Mutations in a minibinder designed against a Mycobacterium branderi transposase domain

The target was the transposase IS200-like domain-containing protein of Mycobacterium branderi: MWSLGLHLVWSLKYRRAILGGRVAARCGELLVGIADEHGWQIVAKDVMPDHVDLLVRVGPADAPASVVRAFKGHTARVLRHEFP

The starting binder had 86 residues: MKSKKEILRKFSEILRENGFKVVLEDEDDGIVRAEKEIDGDNIKIEATYEDDDGLTIIVTAPFPKKDIRDEIQEIIELFLAIVKED

A model of the two together, with the target as the first chain:
Amino acid sequence: MWSLGLHLVWSLKYRRAILGGRVAARCGELLVGIADEHGWQIVAKDVMPDHVDLLVRVGPADAPASVVRAFKGHTARVLRHEFP
Amino acid sequence: MKSKKEILRKFSEILRENGFKVVLEDEDDGIVRAEKEIDGDNIKIEATYEDDDGLTIIVTAPFPKKDIRDEIQEIIELFLAIVKED
């Protein structure tokens, strides 16, 4: 079985209160949880106040756009709830 | 302030300067796609920019070696710098 390397970057344009350390740490936890749920392997992650940078190994059936939506959508929803 | 059109043109310039073939530049929908073959691997970059959502970059490759990752990271950092410069 071969795997696909995806390097995903998305910017945070919404002016939510992103508090650096606490929000970044929680975002990192969420990214790990999403990867575990889908069977994806995070090779590297870097959560900055203004963007997320993620290198992940996925399967051949995983569409790149669907992978980024899973990470971006879930993290946005949970962080919005936990850091209003 | 840069328009979405100007931002996409700058993305395309960076990609071409780094040896990528730009296969789609859709300024209305905010999408640039480019490809480059490195050591037999086809590296695909898709960058989208939207006023409400900002920058999203997807790089698709068979898991690349470190020096290829570093080259891609430099391109990503240039894209991020462009969108930070109002």

The site lay along the target strand spanning L4 to S11, flanked by other strands and by helical P64, V68 and K72. The binder's fourth strand paired with it through backbone hydrogen bonds from L55, I57, V59 and A61, while the binder's second helix lay over target H7 and V9. All structures and binding outcomes described here were computed, and none was measured.

The first step, A61M+R69Q, ranked higher than the starting design. Binder M61 kept alanine's backbone hydrogen bond to target G5, and Q69, like the arginine before it, only grazed target L55. Binder F63 lost its contacts with target L55 and R57. The contacts did not explain the gain, and both mutations were carried forward.

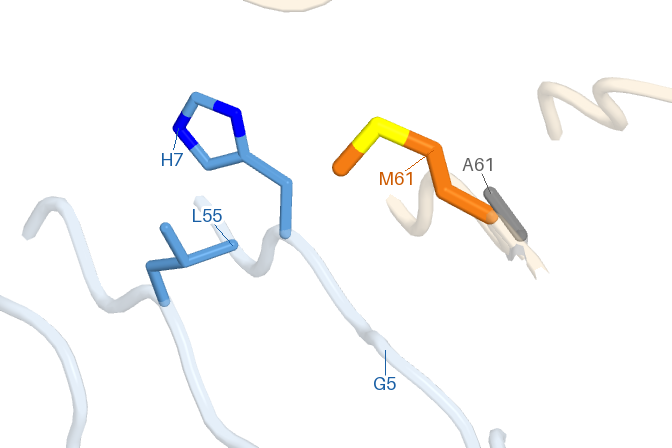
A61M near target G5, H7 and L55, with the old side chain in gray, the new one in orange and target residues in blue. These views use one predicted model apiece and draw its polar contacts as dashes; a bond that most other predictions lack is treated as absent in the text.

I31V+P62K ranked level with the best design so far. Binder position 31, in the second strand, had no persistent target contact with either residue. In the loop after the pairing strand, lysine brushed target W2, S3 and L4, much as proline had brushed S3 to G5. Neither mutation was kept.

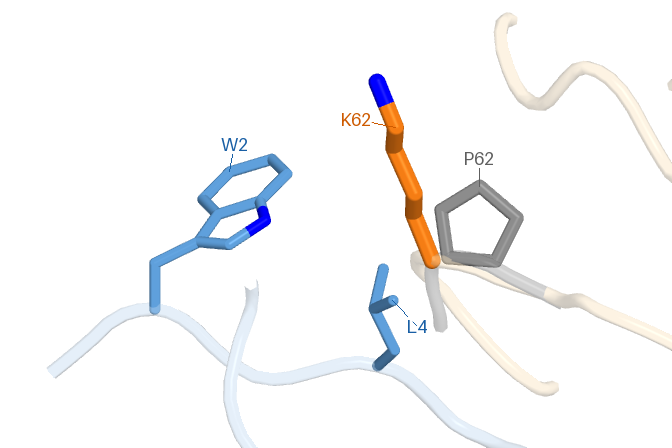
P62K with target W2 and L4.

With T60V+E85A, the ranking was essentially unchanged. Replacing threonine's hydroxyl with a methyl preserved binder position 60's contacts with target L4 and L6 and added target P64, without an evident benefit. Position 85 in the second helix stayed clear of the target, and the pair was dropped.

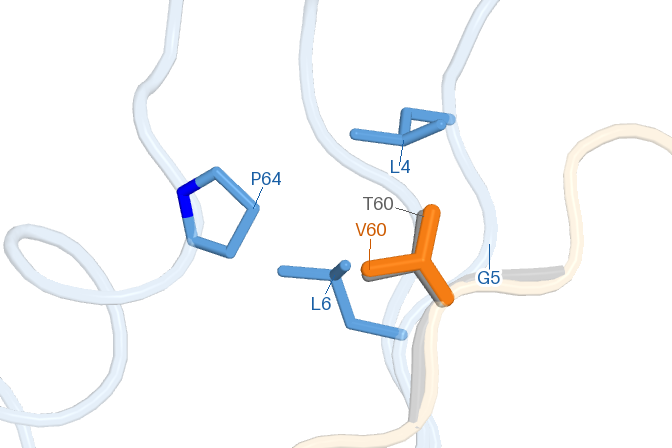
T60V with target L4, G5, L6 and P64.

P64I+K84R was predicted to stabilize the complex. Binder P64, in the loop, had only skimmed target G5 and R57, whereas isoleucine rested against both and against target L55. In the second helix, R84 maintained lysine's salt bridge to target D50. Binder M61 also settled against target G5 and L6, and Q69 gained a hydrogen bond to target H7, while L80 lost contact with target V9. Fuller nonpolar packing around the loop was a plausible cause, although neither mutation was tested alone. Both entered the best design so far.

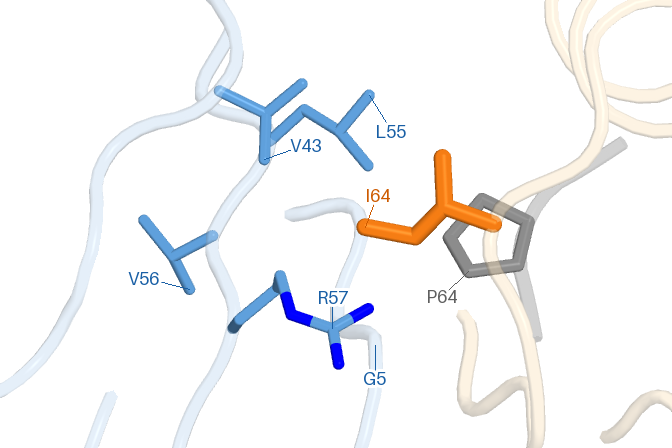
P64I with target G5, V43, L55, V56 and R57.

L55N+I57K ranked far lower. Both binder residues had been part of the strand pairing, L55 bonding to target S11 and I57 bonding to and lying against target V9. These contacts disappeared, and N55 and K57 instead met target K72 and V68, respectively. Binder D53 lost its salt bridge to target K72, which paired with binder E50, and M61 left target G5 and H7. Polar side chains, especially a charge facing V9, probably disfavored the original pairing, and the mutations were discarded.

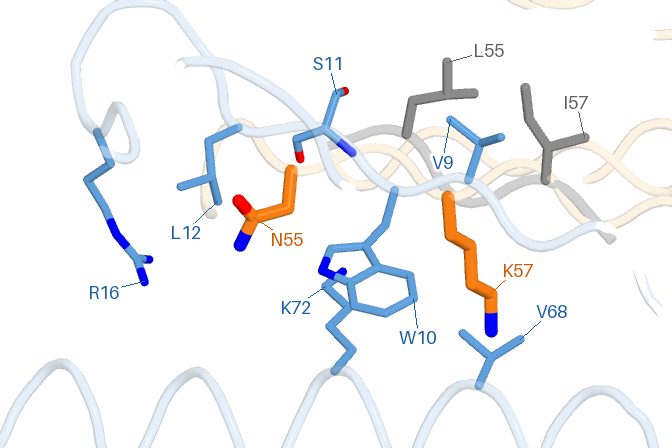
L55N+I57K, with the old binder laid onto the new pose, near target V9, W10, S11, V68 and K72.

I57M+V59F made no appreciable difference to the ranking. Binder M57 and F59 retained the backbone bonds and side-chain contacts with target V9 and H7, respectively. Nearby, binder T56, I64 and I72 picked up target W10, V43 and H7, in that order, and M61 lost target L6. These strand positions apparently accepted other hydrophobic shapes, but the pair was not adopted.

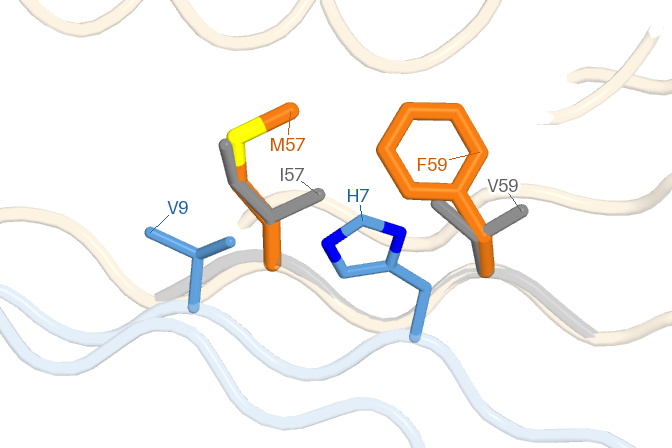
I57M+V59F with target H7 and V9.

The next step, D53G+L55M, ranked neither better nor worse. Glycine removed the salt bridge from binder position 53 to target K72, while M55 preserved the hydrogen bonds to target S11 and binder I64 reached target V43. The salt bridge therefore seemed dispensable, at least alongside M55. The best design so far was retained.

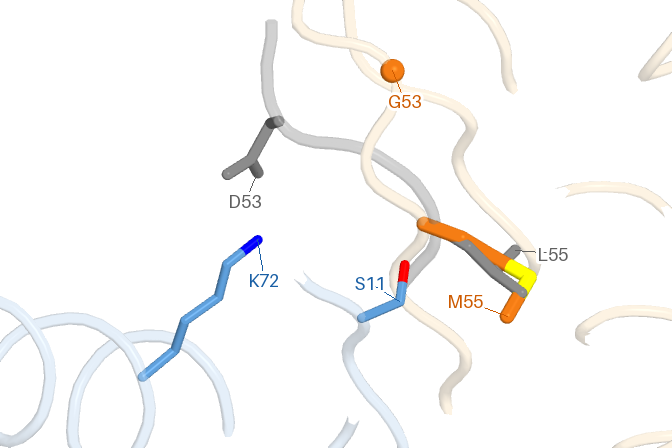
L55M+D53G with target S11 and K72.

G54A+P62A also ranked about the same. Binder position 54, in the pairing strand, remained at the fringe of target S11. A62 formed a backbone hydrogen bond to target R57 in place of proline's slight contacts with target S3 and L4, and binder M61 lost target L6. The exchange brought no evident advantage and was not kept.

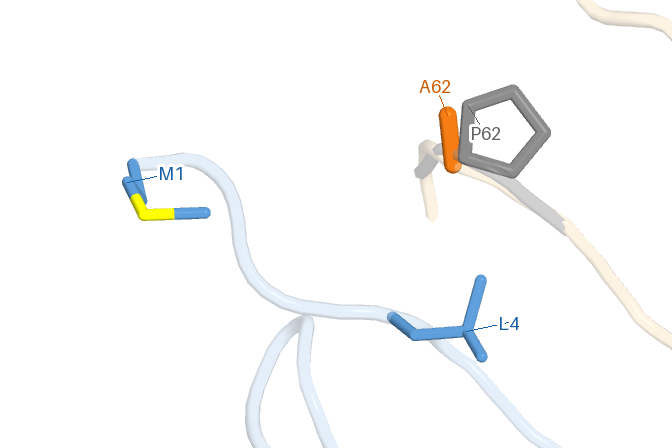
P62A with target M1 and L4.

V59S+I76Y was predicted to destabilize the complex. Binder S59 kept the backbone bond to target H7 but lost valine's side-chain contact with it. From the second helix, Y76 still covered target H7 and V9 and added a hydrogen bond to the H7 backbone. Binder Q69 and Q73 also gained contacts with that histidine, while M61 lost target L6. Since phenylalanine had been tolerated at 59, the loss of a hydrophobic, strand-favoring residue there was a likely cause, though the bulkier tyrosine could have contributed. Both were rejected.

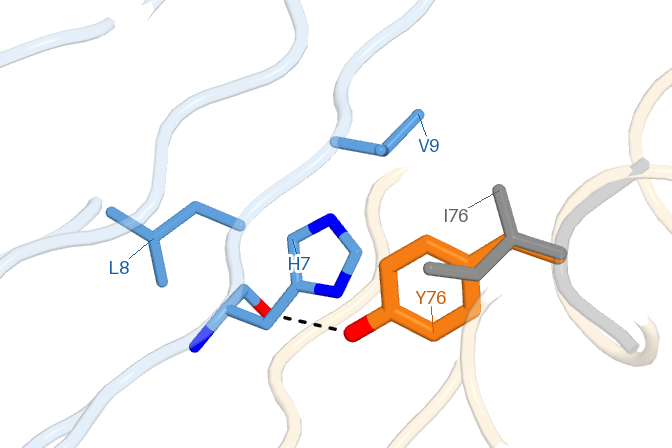
I76Y with target H7, L8 and V9.

For F63R+Q69R, the predicted stability was little changed. Binder loop position 63 had no lasting target contact before or after. Restoring arginine at 69 kept the contact with target L55 but removed the hydrogen bond to target H7, and binder M61 lost target G5 and L6. These interactions appeared to count for little in this background, and the mutations were set aside.

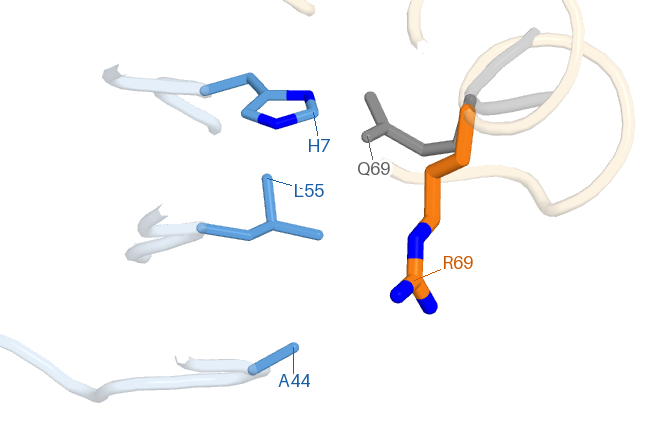
Q69R with target H7, A44 and L55.

D52N+L55Y ranked on a par with the best design so far. Binder loop position 52 stayed away from the target. Y55 held the hydrogen bonds to target S11 and laid its ring against W10 and S11, while binder T56 and I72 gained target W10 and H7, respectively. An aromatic ring evidently fitted at this end of the strand, but the extra contact gave no reason to keep the pair.

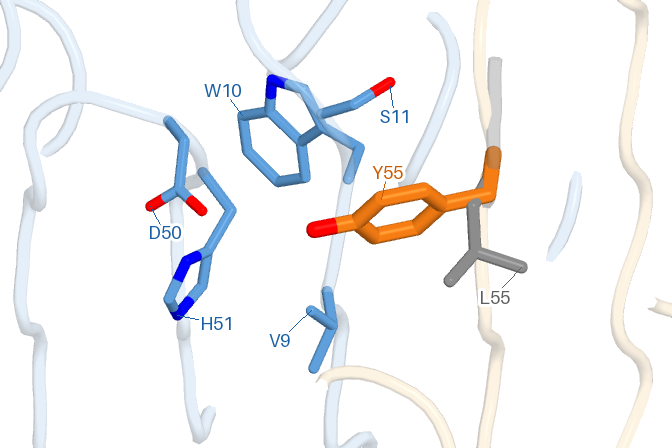
L55Y with target V9, W10, S11, D50 and H51.

Combining T60V+Q69R left the ranking much as it was. Binder V60 again added target P64 to its contacts with L4 and L6, R69 again lacked the hydrogen bond to target H7, and M61 lost target L6. The result agreed with the earlier tolerance of each mutation, and neither was carried forward.

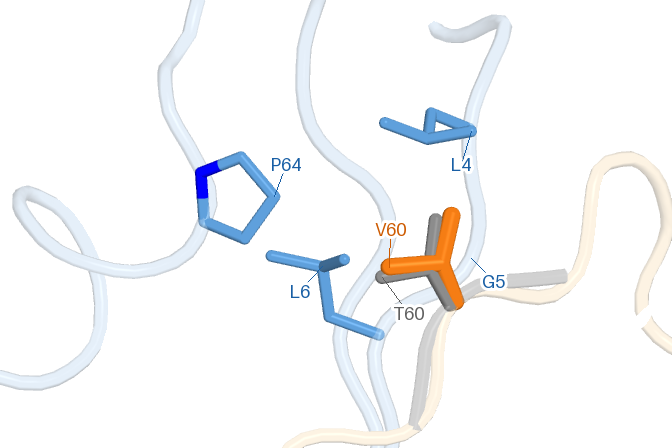
T60V with target L4, G5, L6 and P64.

P62E+Q69R was predicted neither to stabilize nor to destabilize the complex. Binder E62 traded proline's marginal contacts for a backbone hydrogen bond to target R57, with no salt bridge despite the opposite charges. R69 stayed against target L55 without bonding to H7, and binder M61 lost target L6 and H7. The best design so far stood.

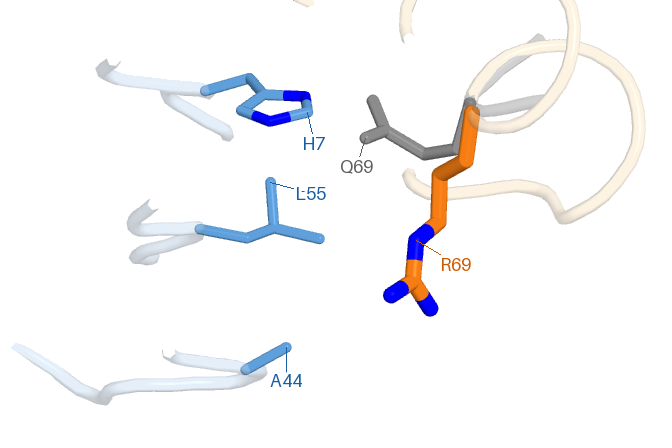
Q69R with target H7, A44 and L55.

I58W+P62R ranked much worse. Binder I58 had sat among target L8, P64 and V68, a hydrophobic patch between strand and helix. The binder now adopted a different pose, with W58 against target G5, L6, L55 and V56, and R62 against target V9, away from S3 and L4. Because position 62 had accepted varied residues, including lysine, the likelier explanation was that tryptophan was too large for the patch. The pair was discarded.

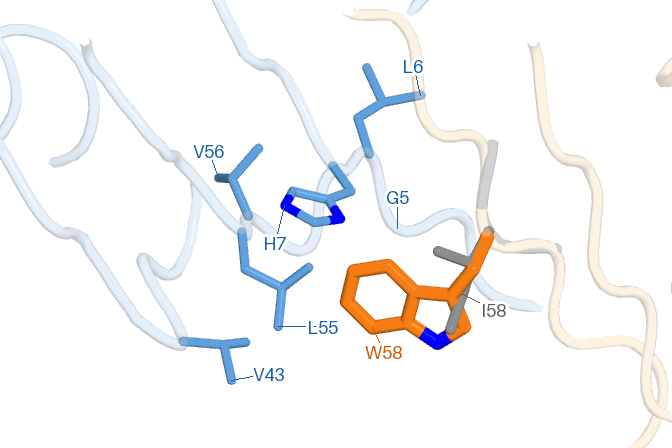
I58W, with the old binder laid onto the new pose, near target G5, L6, H7, V43, L55 and V56.

P62V+R84D produced no clear shift in rank. Binder V62 made the backbone bond to target R57 seen with alanine and glutamate, and M61 lost target L6. D84 replaced the salt bridge to target D50 with a nearby like charge. Tolerance of this reversal suggested that the bridge contributed little, and that the earlier gain owed more to P64I than to K84R. Neither mutation was retained.

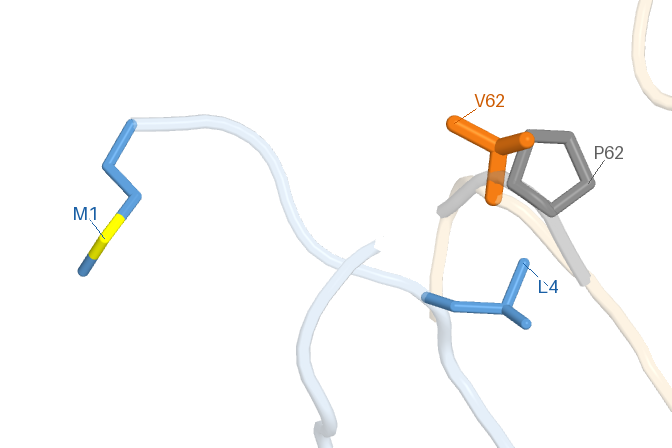
P62V with target M1 and L4.

T56V+T60V ranked alongside the best design so far. Binder V56 exchanged threonine's hydrogen bond to target K72 for a nonpolar contact with it. V60 extended to target P64 as before, and binder I64 touched target V43. Both strand positions seemed to accept a β-branched residue with or without a hydroxyl, and the pair was not kept.

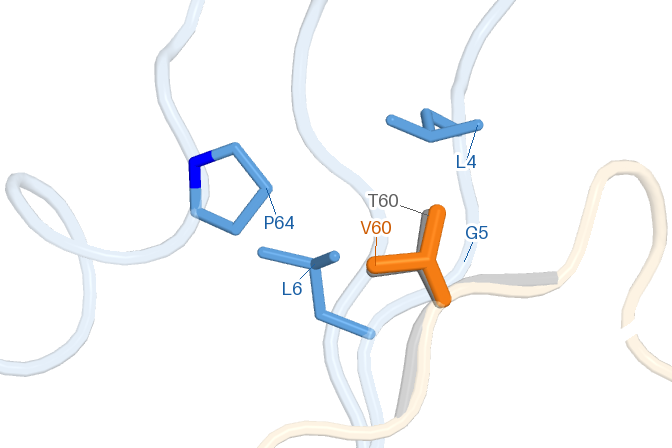
T60V with target L4, G5, L6 and P64.

The best design overall carried A61M+P64I+R69Q+K84R, ranked far higher than the start and had a confidently predicted interface. Its sequence was: MKSKKEILRKFSEILRENGFKVVLEDEDDGIVRAEKEIDGDNIKIEATYEDDDGLTIIVTMPFIKKDIQDEIQEIIELFLAIVRED

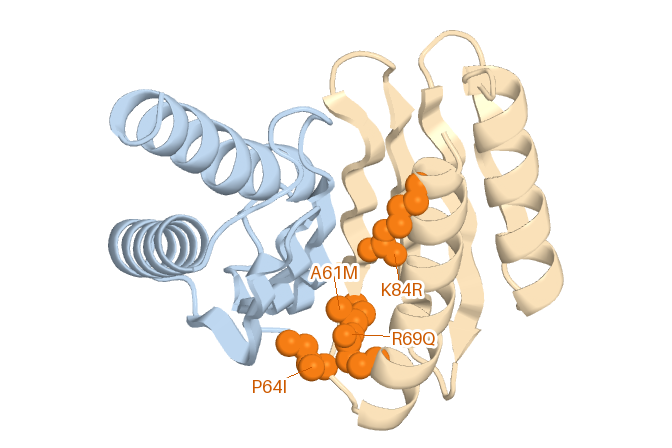
The whole final complex, with the target in pale blue, the binder in pale orange and side chains that differ from the start as orange spheres.

The predictions favored a binder strand that paired its backbone with target S11, V9, H7 and G5 through positions 55, 57, 59 and 61. They favored hydrophobic side chains along it: leucine, methionine or tyrosine at 55, isoleucine or methionine at 57, valine or phenylalanine at 59, and methionine at 61. Isoleucine suited position 58 against target L8, P64 and V68, loop position 64 against target G5, L55 and R57, and helix position 76 over target H7 and V9. Threonine or valine served at 56 and 60, while binder positions 62, 63 and 69 and the salt bridges from 53 and 84 appeared flexible. The changes to avoid, each seen only in a pair, were polar or charged residues at 55, 57 and 59, tryptophan at 58 and possibly tyrosine at 76.